The target is a HicB family protein from an unclassified Paenibacillus.

Target sequence: MTAQNNINELQFQVMIEGDAAENDFIAYIPALRLGARGETLAEVRENAKDLLLMELEARIRDGRGIPADNNAKMEMIQISLPVTK

Starting antibody Fv (each chain numbered sequentially, with H: marking heavy-chain residues, L: light-chain residues and no prefix target residues): VH: EVQLQESGPSLVKPSQTLSLTCSVTGDSISFGFWSWIRKFPGNKLEYMGYISLDGKARYHPSLKSRISITRDTSKNQHYLQLSSVTTEDTATYYCANGLLSYWGEGTLVTVSA VL: DIVLTQSPATLSVTPGDSVSLSCRASQSVFKNLHWYQQKSHESPRLLIKYISELESGIPSRFSGSGSGTDFTLSINSVETEDFGMYFCQQQFVPPSTFGGGTKLEIK

All structures, and all gains, losses and neutral effects described here, are computed rather than measured.

## Variant 1

The changes H:p.Arg58Lys and L:p.Asn32Gln are made together. H:Arg58, in CDR-H2, forms salt bridges with Glu46 and Asp50 and a hydrogen bond to Asn47, while L:Asn32, in CDR-L1, bonds to the Gly35 backbone.

Predicted affinity increases greatly, and both changes are kept. The new residues preserve these bonds and add packing, H:Lys58 against Glu46 and the longer L:Gln32 against Leu34. Nearby, L:Gln27 gains a hydrogen bond to Arg37 and H:Lys56 loses its salt bridge with Glu46. Closer packing may explain the gain, though neither change can be credited alone.

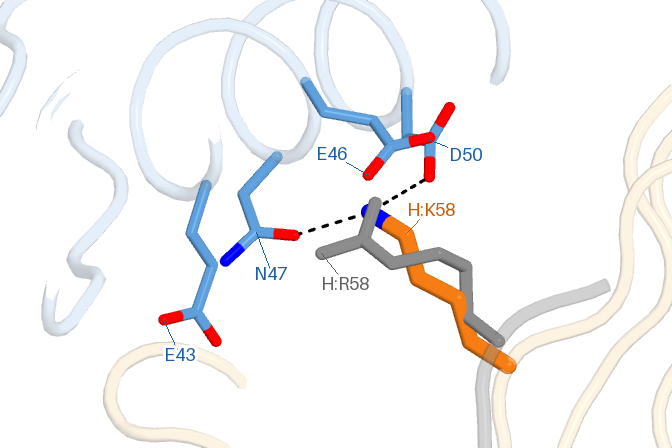
H:p.Arg58Lys beside Glu43, Glu46, Asn47 and Asp50, with the old side chain gray, the new one orange and target residues blue. Only one of the repeated predictions is pictured each time, with dashes for its possible hydrogen bonds; a bond that most other predictions lack is treated as absent in the text.

## Variant 2

H:p.Asp27Trp replaces a CDR-H1 residue that pairs with Arg61 but lies near the like-charged Glu57. L:p.Gln32Ser shortens the side chain contacting Leu34 and Gly35.

Predicted binding is much weaker. H:Trp27 rests against Glu57 and Arg61 and hydrogen-bonds to the former, but the salt bridge is gone. L:Ser32 only grazes Gly35, probably being too short to bond to its backbone.

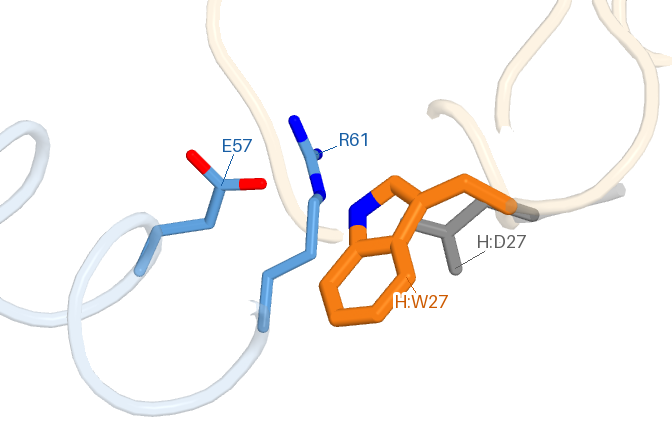
H:p.Asp27Trp with Glu57 and Arg61.

## Variant 3

Here H:p.Lys58His accompanies H:p.Leu99Phe. The lysine engages Glu46, Asn47 and Asp50, and the CDR-H3 leucine lies against Met54 and Glu55.

The predicted effect is negative. H:His58 contacts and hydrogen-bonds to Glu46 alone, and H:Phe99 finds no stable partner. Histidine is shorter than lysine and mostly uncharged, so it probably suits this acidic patch less well.

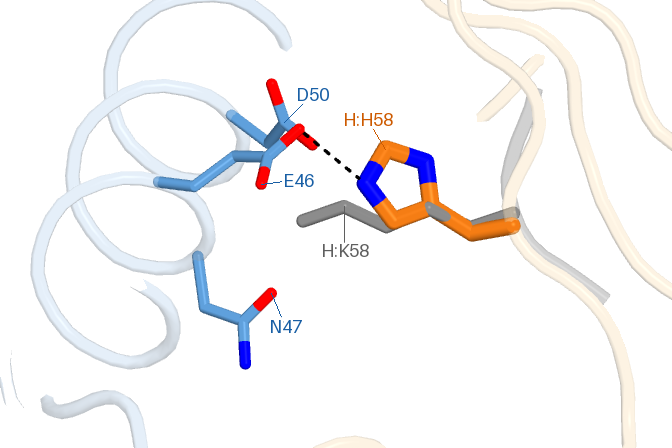
H:p.Lys58His with Glu46, Asn47 and Asp50.

## Variant 4

H:p.Ser52Arg alters a CDR-H2 residue that scarcely reaches Asp50, and L:p.Val93Thr a CDR-L3 residue resting on Arg37.

This variant is a better predicted binder and becomes the best design so far. H:Arg52 lies against Glu46 and Asp50 and forms salt bridges with both, while H:Lys58 gives up its Asp50 bridge and its packing on Glu46. L:Thr93 adds a hydrogen bond to Arg37. A long cation plausibly fits these acids, one helical turn apart, although the threonine may also contribute.

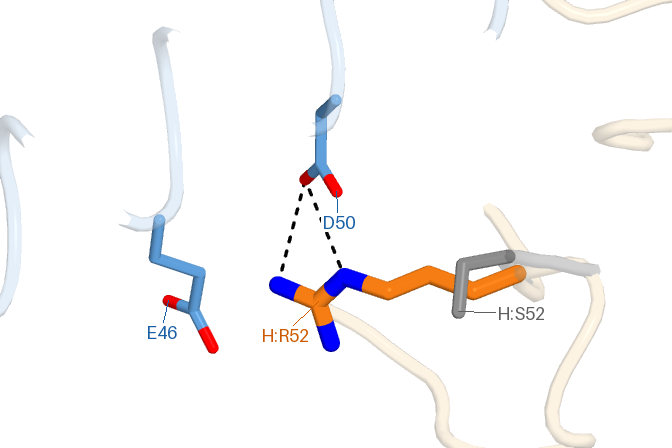
H:p.Ser52Arg with Glu46 and Asp50.

## Variant 5

L:p.Phe30Leu and L:p.Phe92Trp exchange two aromatic residues. L:Phe30 covers Tyr28, Leu34 and Gly35, while L:Phe92 covers Ile26 and Gly35 to Arg37, and forms a backbone-to-backbone hydrogen bond with Arg37.

Predicted affinity decreases. L:Trp92 reproduces the old contacts, but L:Leu30 merely brushes Gly35. L:Lys31 picks up Leu34, and L:Gln27 loses its bond to Arg37. The likelier cause is removal of the ring at L:30, whose flat face suits a strand surface left open by glycine.

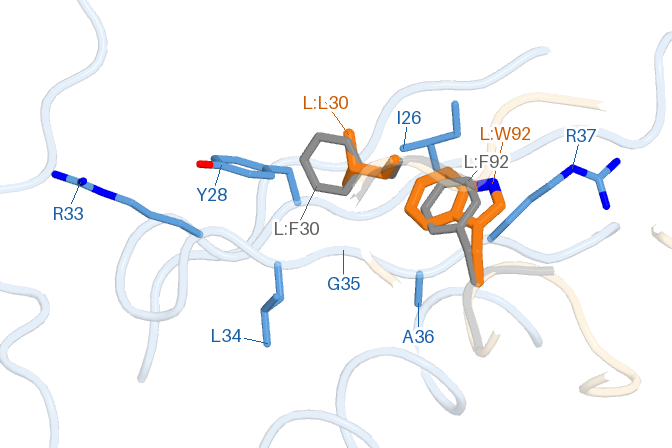
L:p.Phe92Trp and L:p.Phe30Leu with Ile26, Tyr28 and Arg33 to Arg37.

## Variant 6

H:p.Gly98Ile adds bulk where CDR-H3 just approaches Met54. L:p.Gln32Leu removes the amide that bonds to Gly35 from a residue also touching Leu34.

The variant is predicted to bind far more weakly. H:Ile98 meets Met54 and L:Leu32 retains Leu34, but leucine's side chain cannot hydrogen-bond. H:Tyr50 also stops packing against Asp50 and Met54, and L:Phe92 loses its backbone bond. Crowding by the isoleucine, loss of the amide, or both may be responsible.

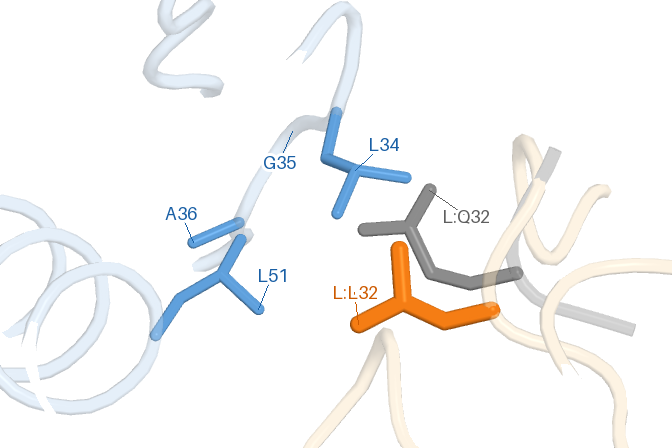
L:p.Gln32Leu with Leu34, Gly35, Ala36 and Leu51.

## Variant 7

H:p.Phe33Arg is paired with H:p.Tyr102Phe. H:Phe33, in CDR-H1, spans Asp50, Leu53 and Met54 on the target helix, and H:Tyr102, in CDR-H3, leans on Arg61.

A large decrease in predicted affinity follows. H:Phe102 still meets Arg61, but H:Arg33 retains only Met54 and forms no salt bridge with Asp50. H:Tyr50 loses Met54, and H:Lys58 its bond to Asn47. A charged side chain seems a poor substitute for a ring on this largely nonpolar patch.

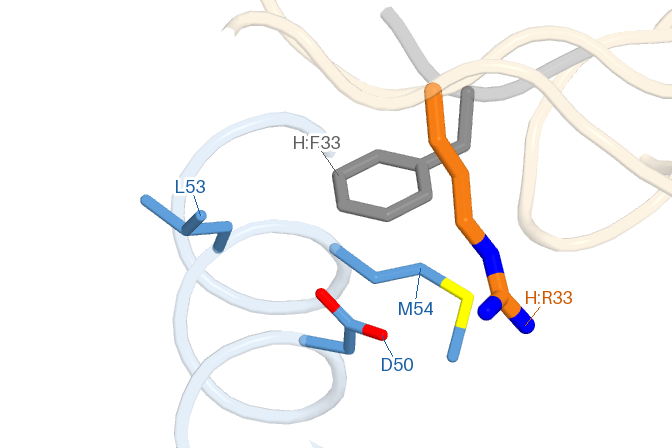
H:p.Phe33Arg with Asp50, Leu53 and Met54.

## Variant 8

H:p.Phe33Lys again replaces the ring over Asp50, Leu53 and Met54, now with L:p.Pro94Leu, at a CDR-L3 proline touching Arg37.

The predicted effect is strongly negative. H:Lys33 makes only glancing contacts, as does L:Leu94, near Glu43 and Asn47. H:Tyr50 loses Met54, H:Arg52 its packing on Glu46, and L:Phe92 its backbone bond. H:Arg52 also comes near the like-charged Lys49. Losing the ring may unsettle the helix contacts, and losing proline's rigidity may loosen CDR-L3.

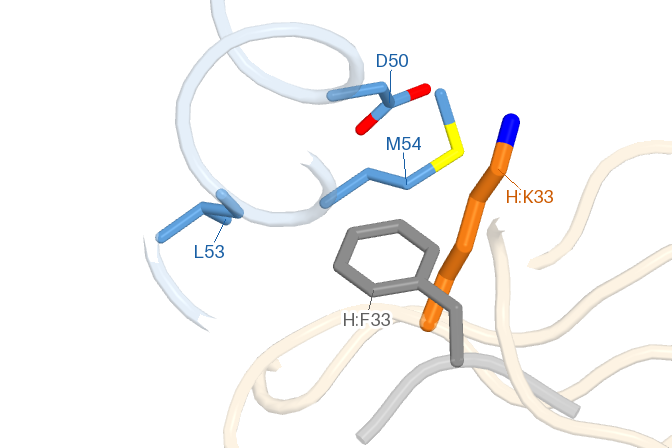
H:p.Phe33Lys with Asp50, Leu53 and Met54.

## Variant 9

H:p.Arg52Leu removes the cation facing Glu46 and Asp50, and L:p.Gln32Asn restores the starting residue beside Leu34 and Gly35.

The result is a much poorer predicted binder. H:Leu52 hardly reaches Asp50, while L:Asn32 keeps the Gly35 bond but misses Leu34. L:Gln27 loses its bond to Arg37 and L:Tyr50 its packing on Glu55. Salt bridges from H:Lys58 to Asp50 and L:Lys49 to Asp62 appear, but apparently cannot make up for these losses.

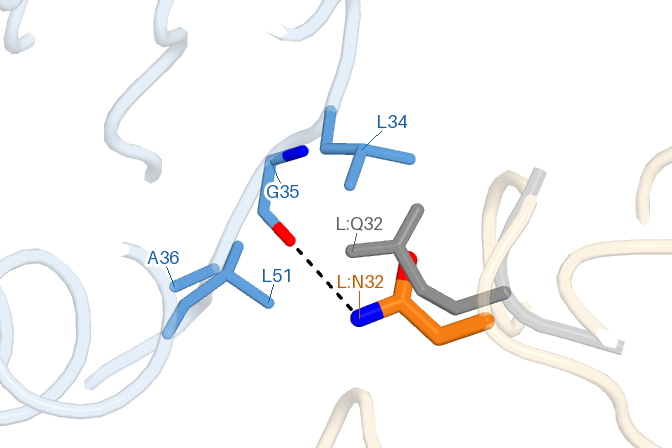
L:p.Gln32Asn with Leu34, Gly35, Ala36 and Leu51.

## Variant 10

H:p.Arg52Gly deletes the side chain bridging Glu46 and Asp50. L:p.Tyr50Gln replaces a CDR-L2 ring that lies on Leu34 and Glu55 and hydrogen-bonds to the latter.

Predicted binding is weaker. H:Gly52 has no lasting contact, although H:Lys58 again pairs with Asp50, and L:Gln50 holds Leu34 but not Glu55. Both changes remove bonds to acidic residues, so either could account for the decline.

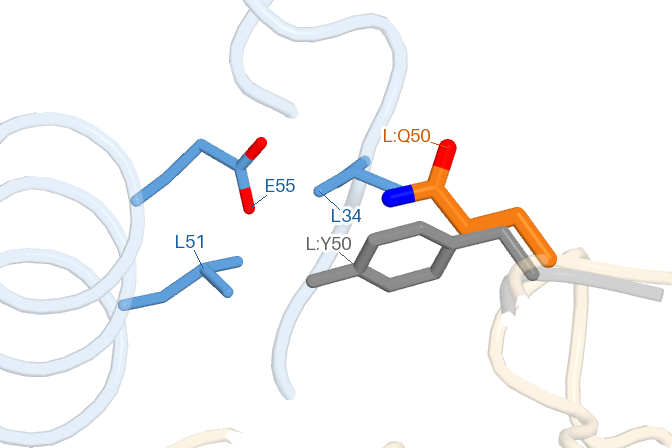
L:p.Tyr50Gln with Leu34, Leu51 and Glu55.

## Variant 11

H:p.Phe31Asn changes a CDR-H1 residue in faint contact with Glu57, and H:p.Arg52His the partner of Glu46 and Asp50.

Predicted affinity decreases. H:Asn31 remains just as peripheral, while H:His52 offers only a hydrogen bond to Asp50, with which H:Lys58 now pairs. Since the contacts at H:31 hardly differ, the loss of arginine's charge and reach is the more likely explanation.

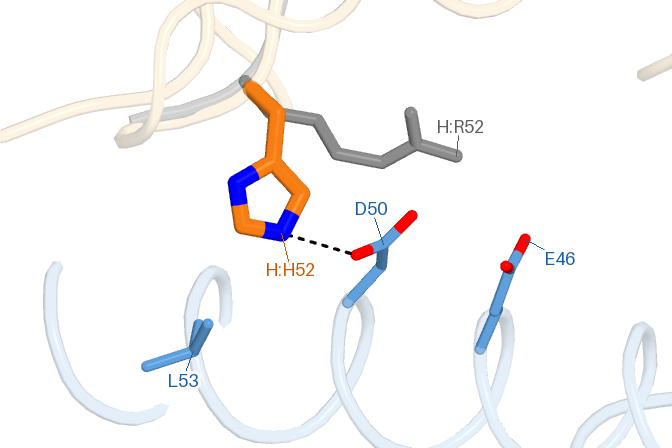
H:p.Arg52His with Glu46, Asp50 and Leu53.

## Variant 12

H:p.Arg52Ser and L:p.Gln32Asn return two positions to their starting residues, replacing the arginine at Glu46 and Asp50 and the glutamine at Leu34 and Gly35.

This variant is predicted to bind much more weakly. H:Ser52 makes no persistent contact and L:Asn32 keeps only its backbone bond, though H:Lys58 recovers its earlier contacts. Replacing H:Arg52 costs more here and in variant 9 than in variants 10 and 11, which suggests, without isolating it, a contribution from L:Gln32.

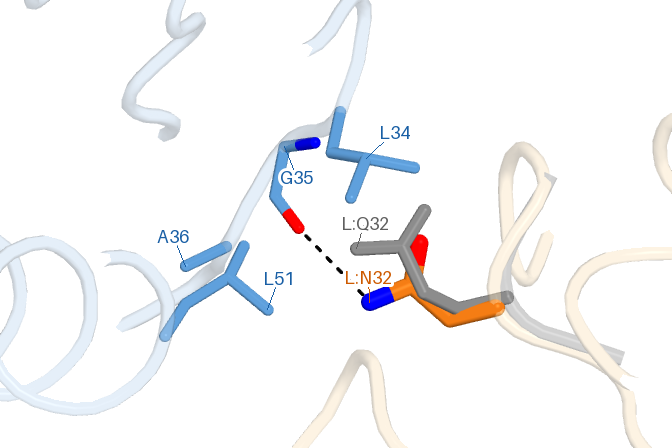
L:p.Gln32Asn with Leu34, Gly35, Ala36 and Leu51.

## Variant 13

L:p.Gln91Asn and L:p.Pro95Leu alter two CDR-L3 residues, neither of which touches the target consistently.

The predicted effect is positive, and this becomes the best design so far. L:Asn91 lies against Leu51, while L:Leu95 remains out of contact. Between them, L:Pro94 now reaches Asn47 and Asp50, and elsewhere a backbone hydrogen bond links H:Phe33 and Glu57. L:Gln32 no longer packs against Leu34, nor L:Tyr50 against Glu55. The loop may settle better against the helix, through either change or both.

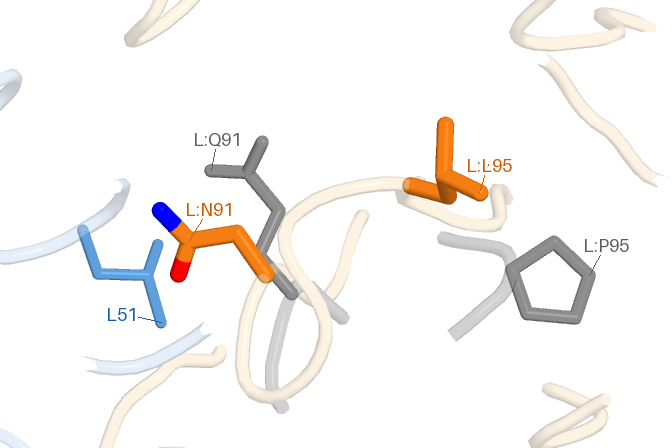
L:p.Gln91Asn and L:p.Pro95Leu with Leu51.

## Variant 14

H:p.Arg52Lys keeps the positive charge facing Glu46 and Asp50, and L:p.Pro94Tyr enlarges the residue seated on Asn47, Asp50 and Leu51.

The variant is a poorer predicted binder. H:Lys52 preserves both salt bridges but packs only against Asp50, and L:Tyr94 just skims Glu43 and Asn47. The bonds from H:Phe33 to Glu57 and L:Gln27 to Arg37 disappear, and L:Gln32 shifts its packing from Gly35 to Leu34. With the charge conserved, poorer fit, particularly at L:94, is a plausible cause.

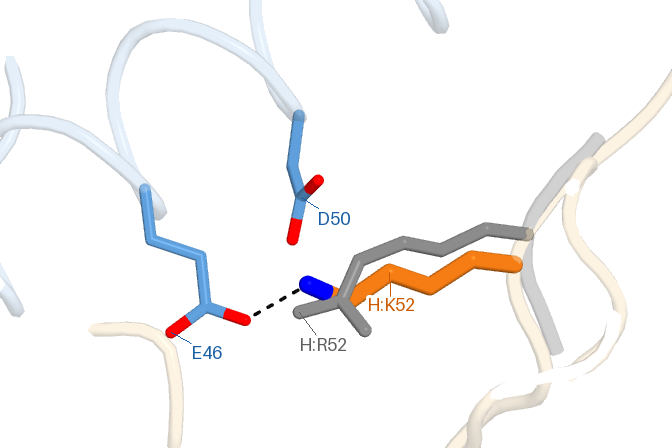
H:p.Arg52Lys with Glu46 and Asp50.

## Variant 15

H:p.Phe31Pro is combined with H:p.Leu99Phe. In the best design so far, H:Phe31 rests on Glu57 and Ile60, and H:Leu99 on Met54.

Predicted affinity is essentially unchanged, and the changes are not carried forward. H:Pro31 has little contact, but H:Ile29 takes up Glu57, Ile60 and Arg61, perhaps compensating. H:Phe99 meets Ala58 instead of Met54, and H:Lys58 loses its bond to Asn47. This tolerance of H:Phe99 hints that histidine was the costlier change in variant 3, although the backgrounds differ.

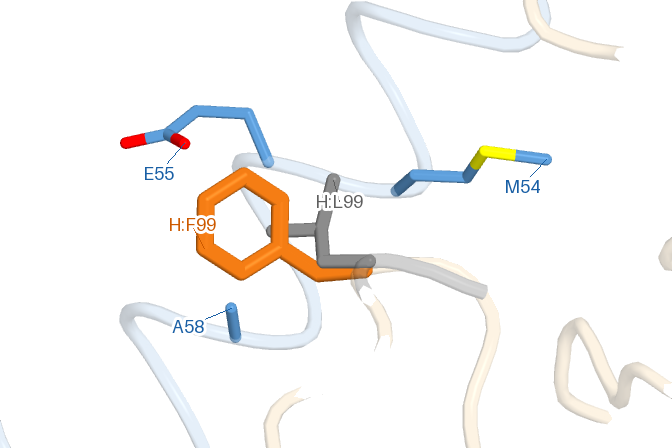
H:p.Leu99Phe with Met54, Glu55 and Ala58.

## Variant 16

H:p.Phe33Glu replaces the residue covering Asp50, Leu53 and Met54 and linked by a backbone bond to Glu57. L:p.Tyr50Thr replaces the one touching Leu34 and bonding to Glu55.

Predicted binding is far weaker. H:Glu33 keeps the packing but loses the Glu57 bond and places a negative charge beside Asp50. L:Thr50 loses Glu55 and scarcely reaches Leu34. Charge repulsion and the missing tyrosine probably outweigh new contacts elsewhere, including a hydrogen bond from H:Tyr102 to Asp62.

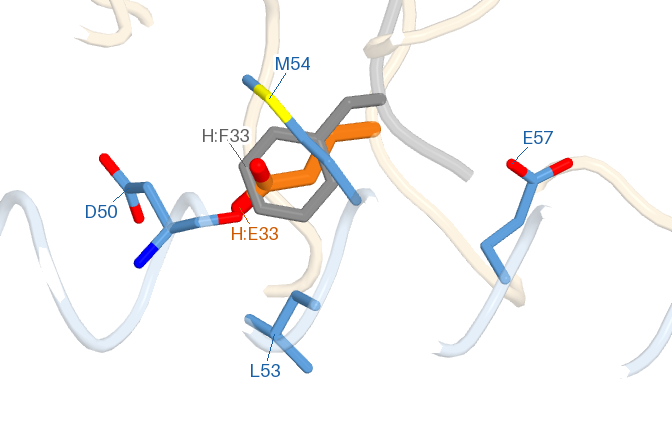
H:p.Phe33Glu with Asp50, Leu53, Met54 and Glu57.

## The final design and the target's preferences

Variant 13 is the best overall, with a confidently modelled interface and much stronger predicted binding than the start. It carries H:p.Ser52Arg, H:p.Arg58Lys, L:p.Asn32Gln, L:p.Gln91Asn, L:p.Val93Thr and L:p.Pro95Leu.

Final sequence: VH: EVQLQESGPSLVKPSQTLSLTCSVTGDSISFGFWSWIRKFPGNKLEYMGYIRLDGKAKYHPSLKSRISITRDTSKNQHYLQLSSVTTEDTATYYCANGLLSYWGEGTLVTVSA VL: DIVLTQSPATLSVTPGDSVSLSCRASQSVFKQLHWYQQKSHESPRLLIKYISELESGIPSRFSGSGSGTDFTLSINSVETEDFGMYFCQQNFTPLSTFGGGTKLEIK

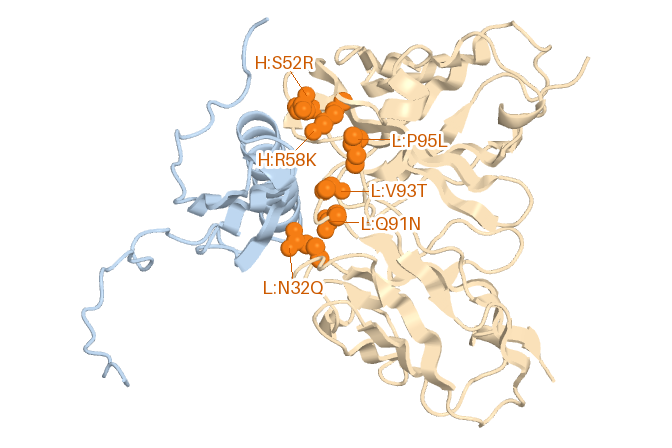
The final complex, with the target pale blue, the binder pale orange and side chains that differ from the start as orange spheres.

Because every variant pairs two changes, preferences at single positions are inferences. On the target helix, the predictions favor long cations facing Glu46 and Asp50, with arginine at H:52 and lysine at H:58. They favor phenylalanine at H:33 over Leu53 and Met54, supported by H:Tyr50, and the compact L:Asn91 and L:Pro94 against Leu51.

Along the strand from Leu34 to Arg37, they favor aromatic rings at L:30 and L:92, a glutamine at L:32 that bonds to the Gly35 backbone, and the backbone pairing of L:92 with Arg37. Tyrosine at L:50 usefully links Leu34 and Glu55.

The predictions argue against either charge at H:33, short or neutral residues at H:52, bulky replacements for L:Pro94, and shortening L:Gln32 or removing its amide. H:31 and H:99 appear more tolerant, at least when changed together.